Client: My target is prostate and testis expressed protein 1 from Manis, the pangolins, possibly just one domain of it. The binder is a nanobody.

Target sequence: MTEIVQCRMCHLQFPGEECSRGRGICAAAKEEACTTGRIFKNDGTPWLTFMGCLKNCANVNRIKWSAYLVDFRCCRGSDLCNEDL

Starting nanobody: EVQLVESGGGLVQAGGSLRLSCVASGITVGDEMLAWYRQPPGNERDWVATIVGAAPLYADSVKGRFTVSRDNAKNTLYLQMNSLEPEDTATYYCWDVFKDIWGQGTLVTVSS

Co-folded model of the target and the binder:
């Protein structure tokens, strides 16, 4: 297993658009993974996407947060693998 | 009107600790995606940490030393900074990612 993988960093991305803020790269150490998080409104409408490096990342669906639902997806297989999750 | 006000900056010796506060009004911090950025003298703003719900994310340069958290009862975002280095010297800003609103900043100076 590669000890460090490079991941896409994006602070904020609107649906159908390129990264609006914070486009970059972060390094995921052994206990981290590349993540893509998707934030949905209550009715299931996609709202925002963010990307980065997350410790103890796990694939999860529909985590409730305030009036939102959040999906997390994780990968470590190759550099920038989270760009297309 | 949404306002973010940072405080807690100051002069600290290398190896020391500070806790920064960002007090919010006009929003509920628990409902927002909030971030800390810093601007070193003569440089651009650099990302430090972001909190999304219960999930914190950190820049490589601060992992293991800084902790972002919030206190919903006080409507406040915190940045606990430990093991400070002179390279951490900067004006620190909190940012509401959803609303694109910045605070005015608090200066942290780390001396050797």
């Amino acid at each position: 297993m590669t000890e460090i993988v490079q991941c896409r960093m994006c602070h904020l991305q609107f649906p159908g658009e390129e990264c609006s803020r914070g486009r970059g790269i972060c390094a995921a150490a052994k206990e981290e993974a590349c993540t893509t998080g998707r934030i949905f409104k209550n009715d299931g409408t996609p709202w925002l996407t963010f990307m980065g490096c997350l410790k103890n990342c796990a694939n999860v669906n529909r985590i409730k947060w305030s009036a939102y639902l959040v999906d997390f997806r994780c990968c470590r297989g190759s550099d920038l693998c989270n760009e297309d999750l | 009107e949404v306002q973010l006000v940072e405080s807690g900056g100051g002069l600290v010796q290398a190896g020391g600790s500070l806790r920064l506060s960002c007090v919010a009004s006009g929003i509920t911090v628990g409902d927002e995606m909030l971030a800390w950025y810093r601007q070193p003298p003569g440089n651009e703003r650099d990302w430090v940490a972001t909190i999304v719900g219960a999930a914190p994310l950190y820049a490589d340069s601060v992992k293991g030393r800084f902790t972002v958290s919030r206190d919903n009862a006080k409507n406040t975002l915190y940045l606990q900074m430990n093991s400070l280095e002179p390279e951490d010297t900067a004006t620190y800003y909190c940012w509401d990612v959803f609303k694109d609103i910045w605070g005015q900043g608090t200066l942290v100076t780390v001396s050797s």

Where is the site?

Consultant: Mostly on the target's strands, including His11, Leu12, Phe50 and Trp65, with Arg21 and Ser66 in loops. Numbering is sequential along each chain, with no antibody scheme. Every structure and binding outcome here is computed from models of the complex, not measured.

Client: Does the nanobody mutant Thr50His with Pro56Ala favour binding or disfavour it?

Consultant: It is predicted to favour it strongly. In CDR2, His50 keeps threonine's hydrogen bond and packing with target His11 and also reaches target Phe50. Position 56 only grazes the target either way. A ring that can both stack and hydrogen bond plausibly suits this spot, though neither mutation is isolated. This becomes the current lead.

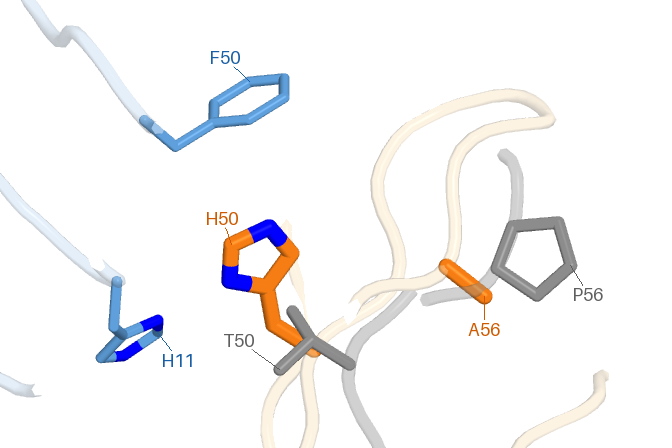
Thr50His and Pro56Ala by target His11 and Phe50, with old side chains gray, new ones orange and target residues blue. Only one of the repeated predictions is pictured each time, with dashes for its possible hydrogen bonds; only those that persist from model to model count as bonds in the text.

Client: Is Ala35Ile an upgrade?

Consultant: No, a large predicted downgrade. In CDR1, alanine grazes target His11, while isoleucine grazes target Leu12. The binder loses hydrogen bonds from His50 to target His11 and from Tyr37 to target Arg21, so the bulk may disturb its neighbours.

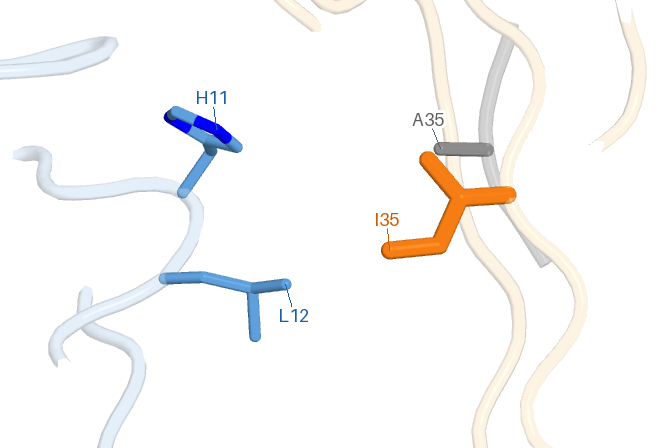
Ala35Ile near target His11 and Leu12.

Client: Is Val52Leu with Phe98Tyr worth synthesizing for tighter binding?

Consultant: No, it is predicted to bind far worse. In the current lead, CDR2's Val52 rests against target Phe50 and Trp65, and CDR3's Phe98 lies among target Ile39, Trp47, Leu48, Trp65 and Tyr68. The mutant has no reliable pose, so I can only suggest that a longer side chain or an added hydroxyl fits these hydrophobic surfaces poorly.

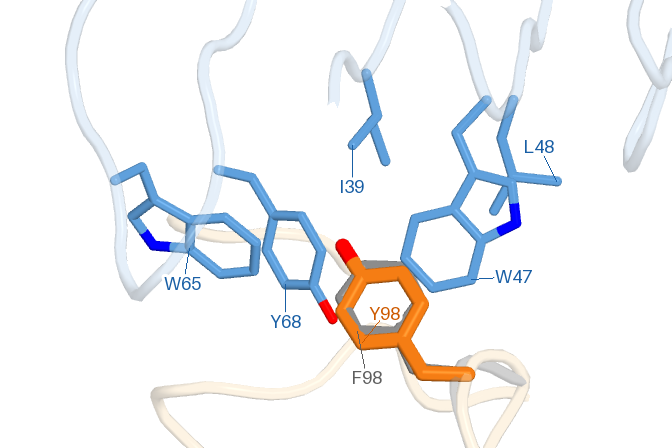
Phe98Tyr laid onto the earlier pose, with target Ile39, Trp47, Leu48, Trp65 and Tyr68.

Client: Does Gly30Glu with Met33Phe help or hinder binding?

Consultant: Neither, the prediction suggests. Both are in CDR1, where position 30 still only brushes target Trp65. Met33 touches target Leu12, and phenylalanine adds target His11, Ile39, Leu48 and Phe50. That broader contact brings no evident benefit, so the current lead stays.

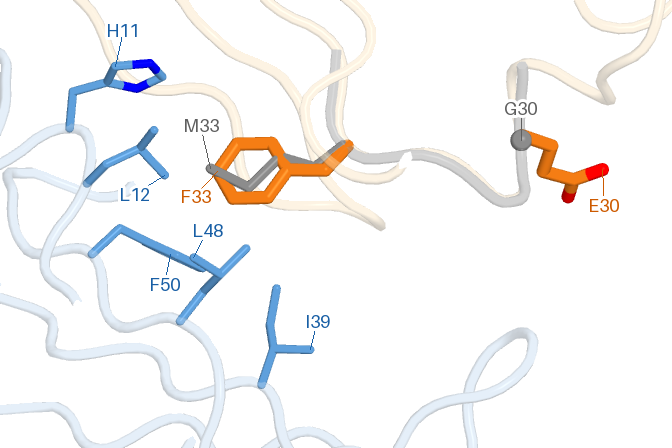
Gly30Glu and Met33Phe, with target His11, Leu12, Ile39, Leu48 and Phe50.

Client: Is Ala56Pro with Ala59Ile an upgrade?

Consultant: Yes, a predicted upgrade. The restored proline skims target Cys53 and Leu54, as alanine does. At CDR2 position 59, alanine has no steady contact, but isoleucine packs against target Met9, and the binder's neighbouring Asp60 gains contact with target Cys26 and the Ala27 backbone. Hydrophobic packing on methionine is a plausible cause, though proline may contribute. Both mutations enter the current lead.

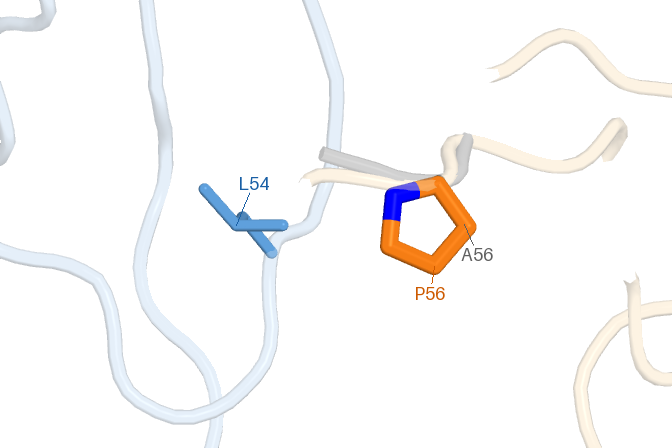
Ala56Pro beside target Leu54.

Client: Would Pro56Phe with Ile59His be worth making?

Consultant: No, expect much weaker binding. Phe56 hardly reaches target Leu54, and the more polar His59 gives up the packing on target Met9. The binder's framework also loses hydrogen bonds from Tyr37 to target Arg21 and from its own Trp47 to target His11. Either mutation could be responsible.

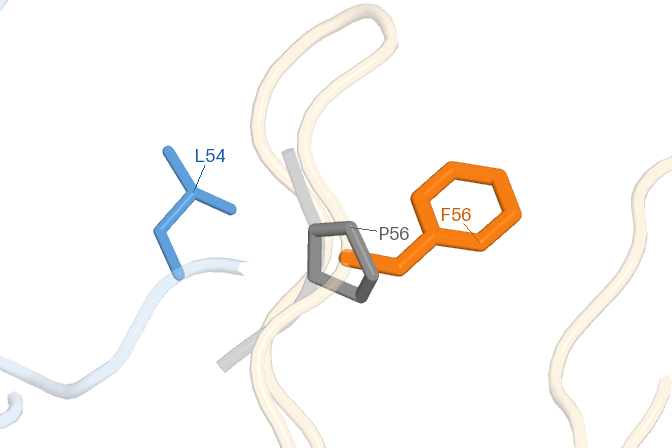
Pro56Phe beside target Leu54.

Client: Does His50Leu with Val52Met favour binding?

Consultant: It is predicted to disfavour it heavily, and no dependable pose emerges. Leucine cannot make His50's hydrogen bond to target His11, and methionine may be too long for valine's place against target Phe50 and Trp65. Both explanations are inferences from the current lead.

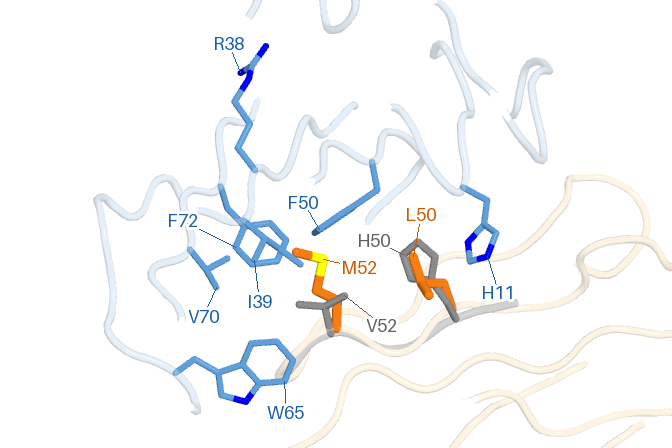
His50Leu and Val52Met laid onto the earlier pose, with target His11, Arg38, Ile39, Phe50, Trp65, Val70 and Phe72.

Client: Is Val52Thr with Leu57Ala an upgrade?

Consultant: No, a steep predicted downgrade, again with an uncertain pose. Threonine has valine's shape but would bring a hydroxyl to the target's aromatic rings. Alanine would shorten a CDR2 side chain that covers target Phe50, Met51, Gly52 and Leu54. Lost hydrophobic packing is a reasonable guess.

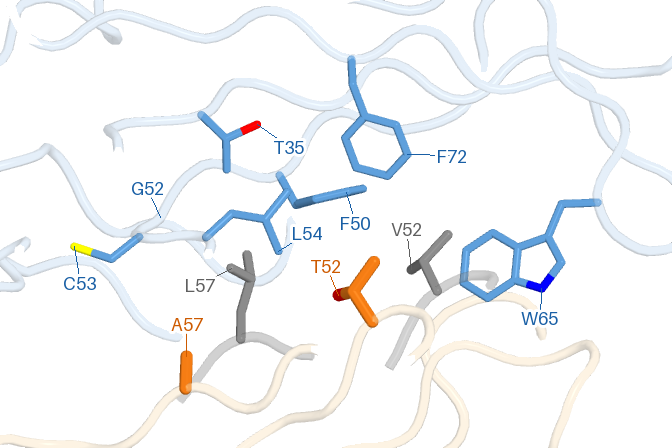
Val52Thr and Leu57Ala, with target Thr35, Phe50, Gly52, Cys53, Leu54, Trp65 and Phe72.

Client: Should I synthesize Gly30Ile with Phe98Leu for tighter binding?

Consultant: Probably not; predicted binding looks unchanged. Position 30 keeps the backbone hydrogen bond it now makes to target Trp65. Leu98 holds target Trp47 and Tyr68 but lets go of Ile39, Leu48 and Trp65. A smaller hydrophobic residue seems tolerable there, at least in this pairing.

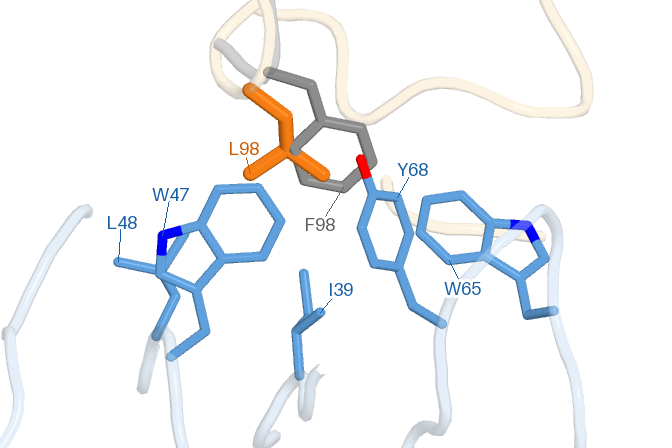
Phe98Leu among target Ile39, Trp47, Leu48, Trp65 and Tyr68.

Client: Does Gly30Glu alone favour binding or disfavour it?

Consultant: Neither, by the prediction. Glutamate makes the same backbone hydrogen bond to target Trp65 as glycine, and its side chain finds no partner. This also hints that Met33Phe was roughly neutral in the earlier pair.

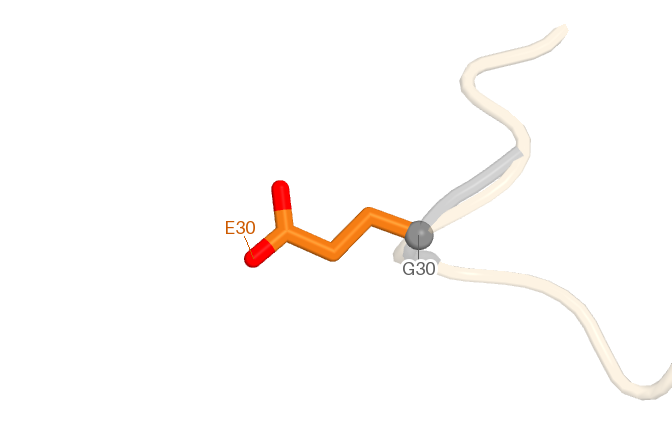
Gly30Glu, with no target residue close enough to draw.

Client: Is Ala55Leu with Tyr58Trp an upgrade?

Consultant: No, a major predicted downgrade. In CDR2, Ala55 packs against target Leu54 and Phe72, while leucine keeps only Phe72. Trp58 loses tyrosine's faint touch on target Met9. The framework hydrogen bonds from Tyr37 to target Arg21 and from binder Trp47 to target His11 also go, so the larger residues may shift how the nanobody sits.

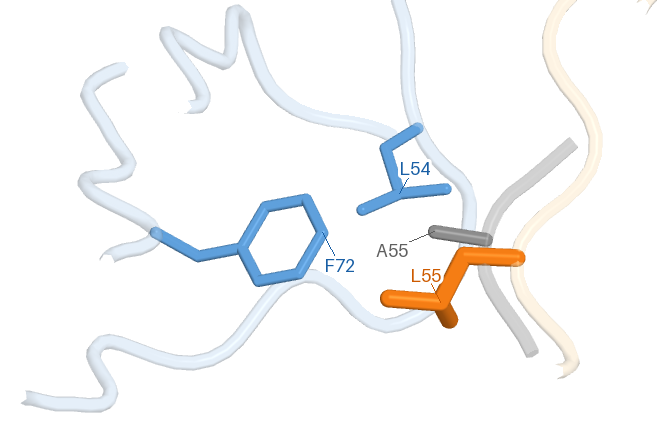
Ala55Leu by target Leu54 and Phe72.

Client: Is Gly53Ile worth synthesizing?

Consultant: Yes, likely worth it, as predicted binding improves. Glycine at this CDR2 position scarcely meets target Trp65, whereas isoleucine packs on both Trp65 and Val70. The binder's Leu57 also gains target Thr35. The new side chain appears to cover hydrophobic surface that glycine leaves bare, and it joins the current lead.

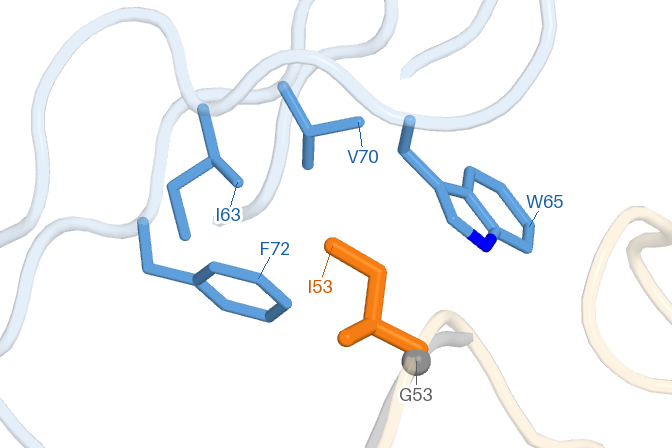
Gly53Ile among target Ile63, Trp65, Val70 and Phe72.

Client: Does Asp31Leu favour binding or disfavour it?

Consultant: It disfavours it sharply in the prediction. Both residues at this CDR1 position pack on target Ser66 and make a backbone hydrogen bond with it, so the local contacts don't explain the drop. Farther off, the same framework hydrogen bonds to target Arg21 and His11 disappear. Leucine may be a poor match for this polar spot.

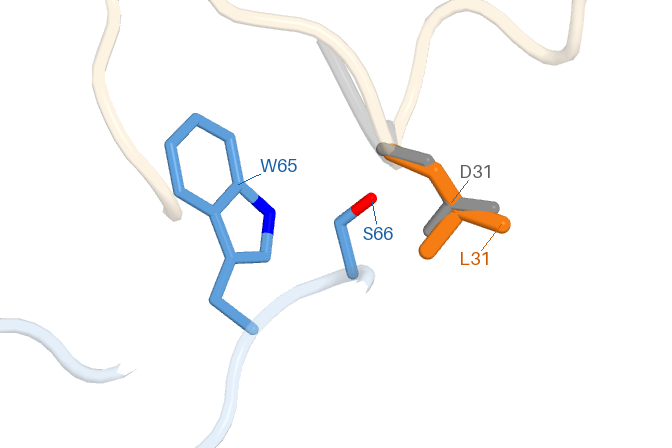
Asp31Leu by target Trp65 and Ser66.

Client: Is Ala35Tyr with His50Leu an upgrade?

Consultant: No, a large predicted downgrade. Tyr35 goes beyond alanine's light touch, packing on target His11 and hydrogen bonding to its backbone. Leu50 still touches target His11 but loses histidine's hydrogen bond to it and the contact with target Phe50. The new bond apparently cannot make up for those losses, or tyrosine itself crowds the site.

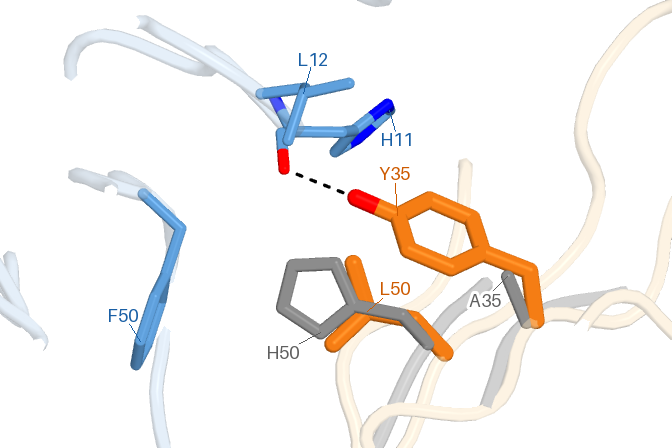
Ala35Tyr and His50Leu, with target His11, Leu12 and Phe50.

Client: Is Gly30Ala worth making for tighter binding?

Consultant: Probably not; binding is predicted to stay about level. The hydrogen bond to target Trp65 persists, as it does with glutamate and isoleucine. Since it comes from the binder's backbone, the side chain seems to matter little.

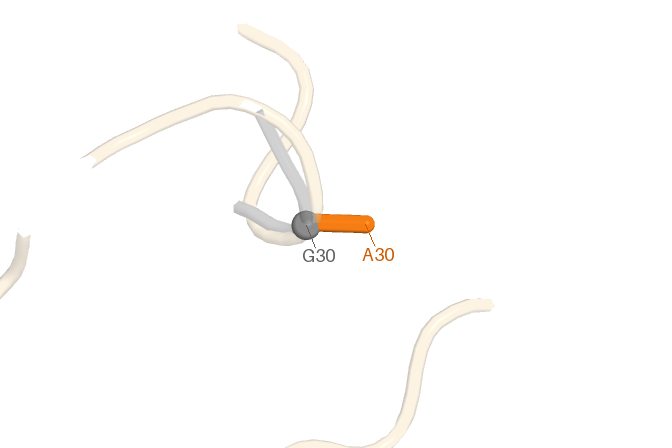
Gly30Ala, with no target residue near enough to show.

Client: Does Ala55Pro help binding or hurt it?

Consultant: It is predicted to hurt it badly. Proline keeps target Leu54 but loses Phe72, the reverse of leucine, and the framework hydrogen bonds to target Arg21 and His11 vanish again. Alanine may be just the right size to meet both residues, and proline also constrains the backbone.

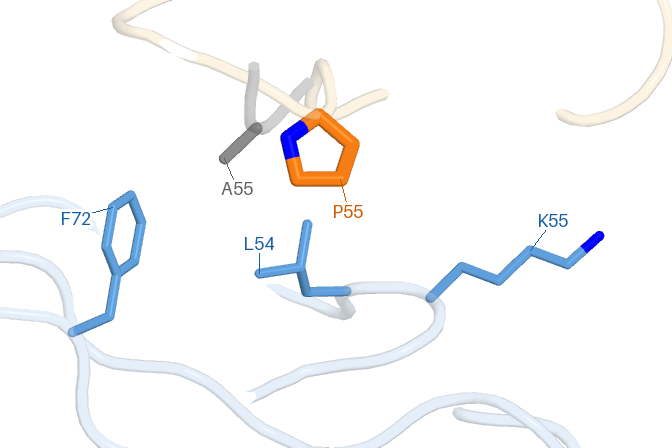
Ala55Pro by target Leu54, Lys55 and Phe72.

Client: Is Met33Tyr with Val97His an upgrade?

Consultant: No, a predicted downgrade. Tyr33 trades target Leu12 for His11, Ile39, Phe50 and Trp65, with a hydrogen bond to the His11 backbone. In CDR3, His97 keeps valine's contact with target Leu12 and adds Phe14 and Leu48. However, binder Phe98 loses target Ile39, and binder Leu57 loses target Thr35. The new rings may displace existing packing or bury polar groups unfavourably.

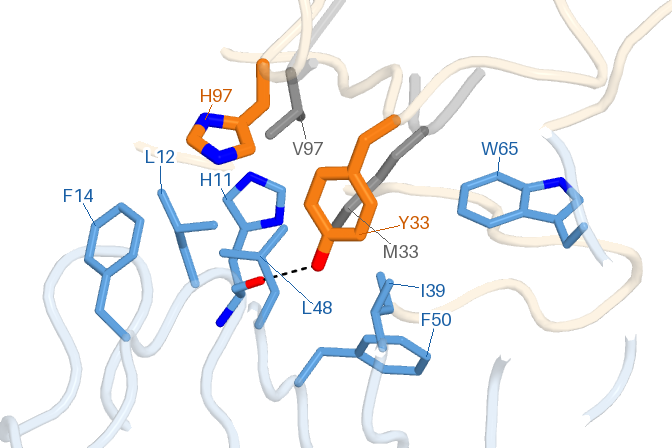
Met33Tyr and Val97His, with target His11, Leu12, Phe14, Ile39, Leu48, Phe50 and Trp65.

Client: Is Asp31Ser with Ile53Val worth synthesizing?

Consultant: Probably not; predicted binding is much the same. Ser31 keeps the backbone hydrogen bond with target Ser66 but not the packing. Val53 retains target Trp65 and Val70 and adds Ile63 and Phe72. A small polar residue and a branched hydrophobic one seem acceptable in these places, though their effects could offset each other.

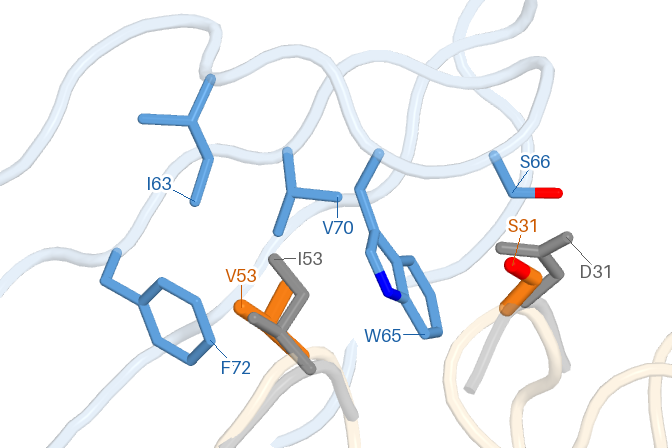
Asp31Ser and Ile53Val, with target Ile63, Trp65, Ser66, Val70 and Phe72.

Client: Which design comes out best overall?

Consultant: The current lead, carrying Thr50His, Gly53Ile and Ala59Ile, with Pro56 as in the original. It is predicted to bind far better than the starting nanobody, and its modelled interface is confident.

Final sequence: EVQLVESGGGLVQAGGSLRLSCVASGITVGDEMLAWYRQPPGNERDWVAHIVIAAPLYIDSVKGRFTVSRDNAKNTLYLQMNSLEPEDTATYYCWDVFKDIWGQGTLVTVSS

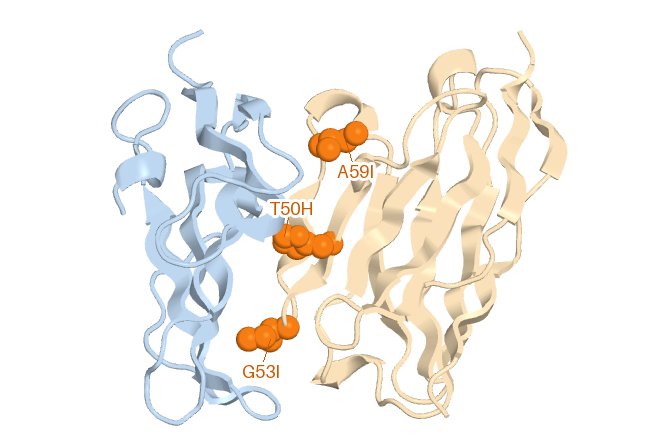
The whole final complex, with the target pale blue, the binder pale orange and side chains that differ from the start as orange spheres.

Client: So what does this target want from a binder?

Consultant: The predictions favour a CDR2 that fits closely over the target's hydrophobic strands. That means a branched hydrophobic residue at 53 against target Trp65 and Val70, Ile59 against target Met9, and the small Ala55 against target Leu54 and Phe72. Val52 and Leu57 look worth keeping, though they change only in paired mutants. In CDR3, phenylalanine or perhaps leucine at 98 suits target Trp47 and Tyr68.

They also favour hydrogen bonds to target His11 from the binder's His50, Tyr37 and Trp47, and to target Arg21 from Tyr37. Losses among these recur in mutants predicted to bind worse. The binder's Lys63 keeps its salt bridge to target Glu32, though no mutant tests it. Position 31 seems to prefer a small polar residue, while 30 accepts varied side chains.

The predictions argue against bulk at 35, leucine at 31 or 50, and proline or leucine at 55. Nor do they reward extra contacts as such, since mutants with aromatic rings at 33 touch more of the target without improving modelled binding.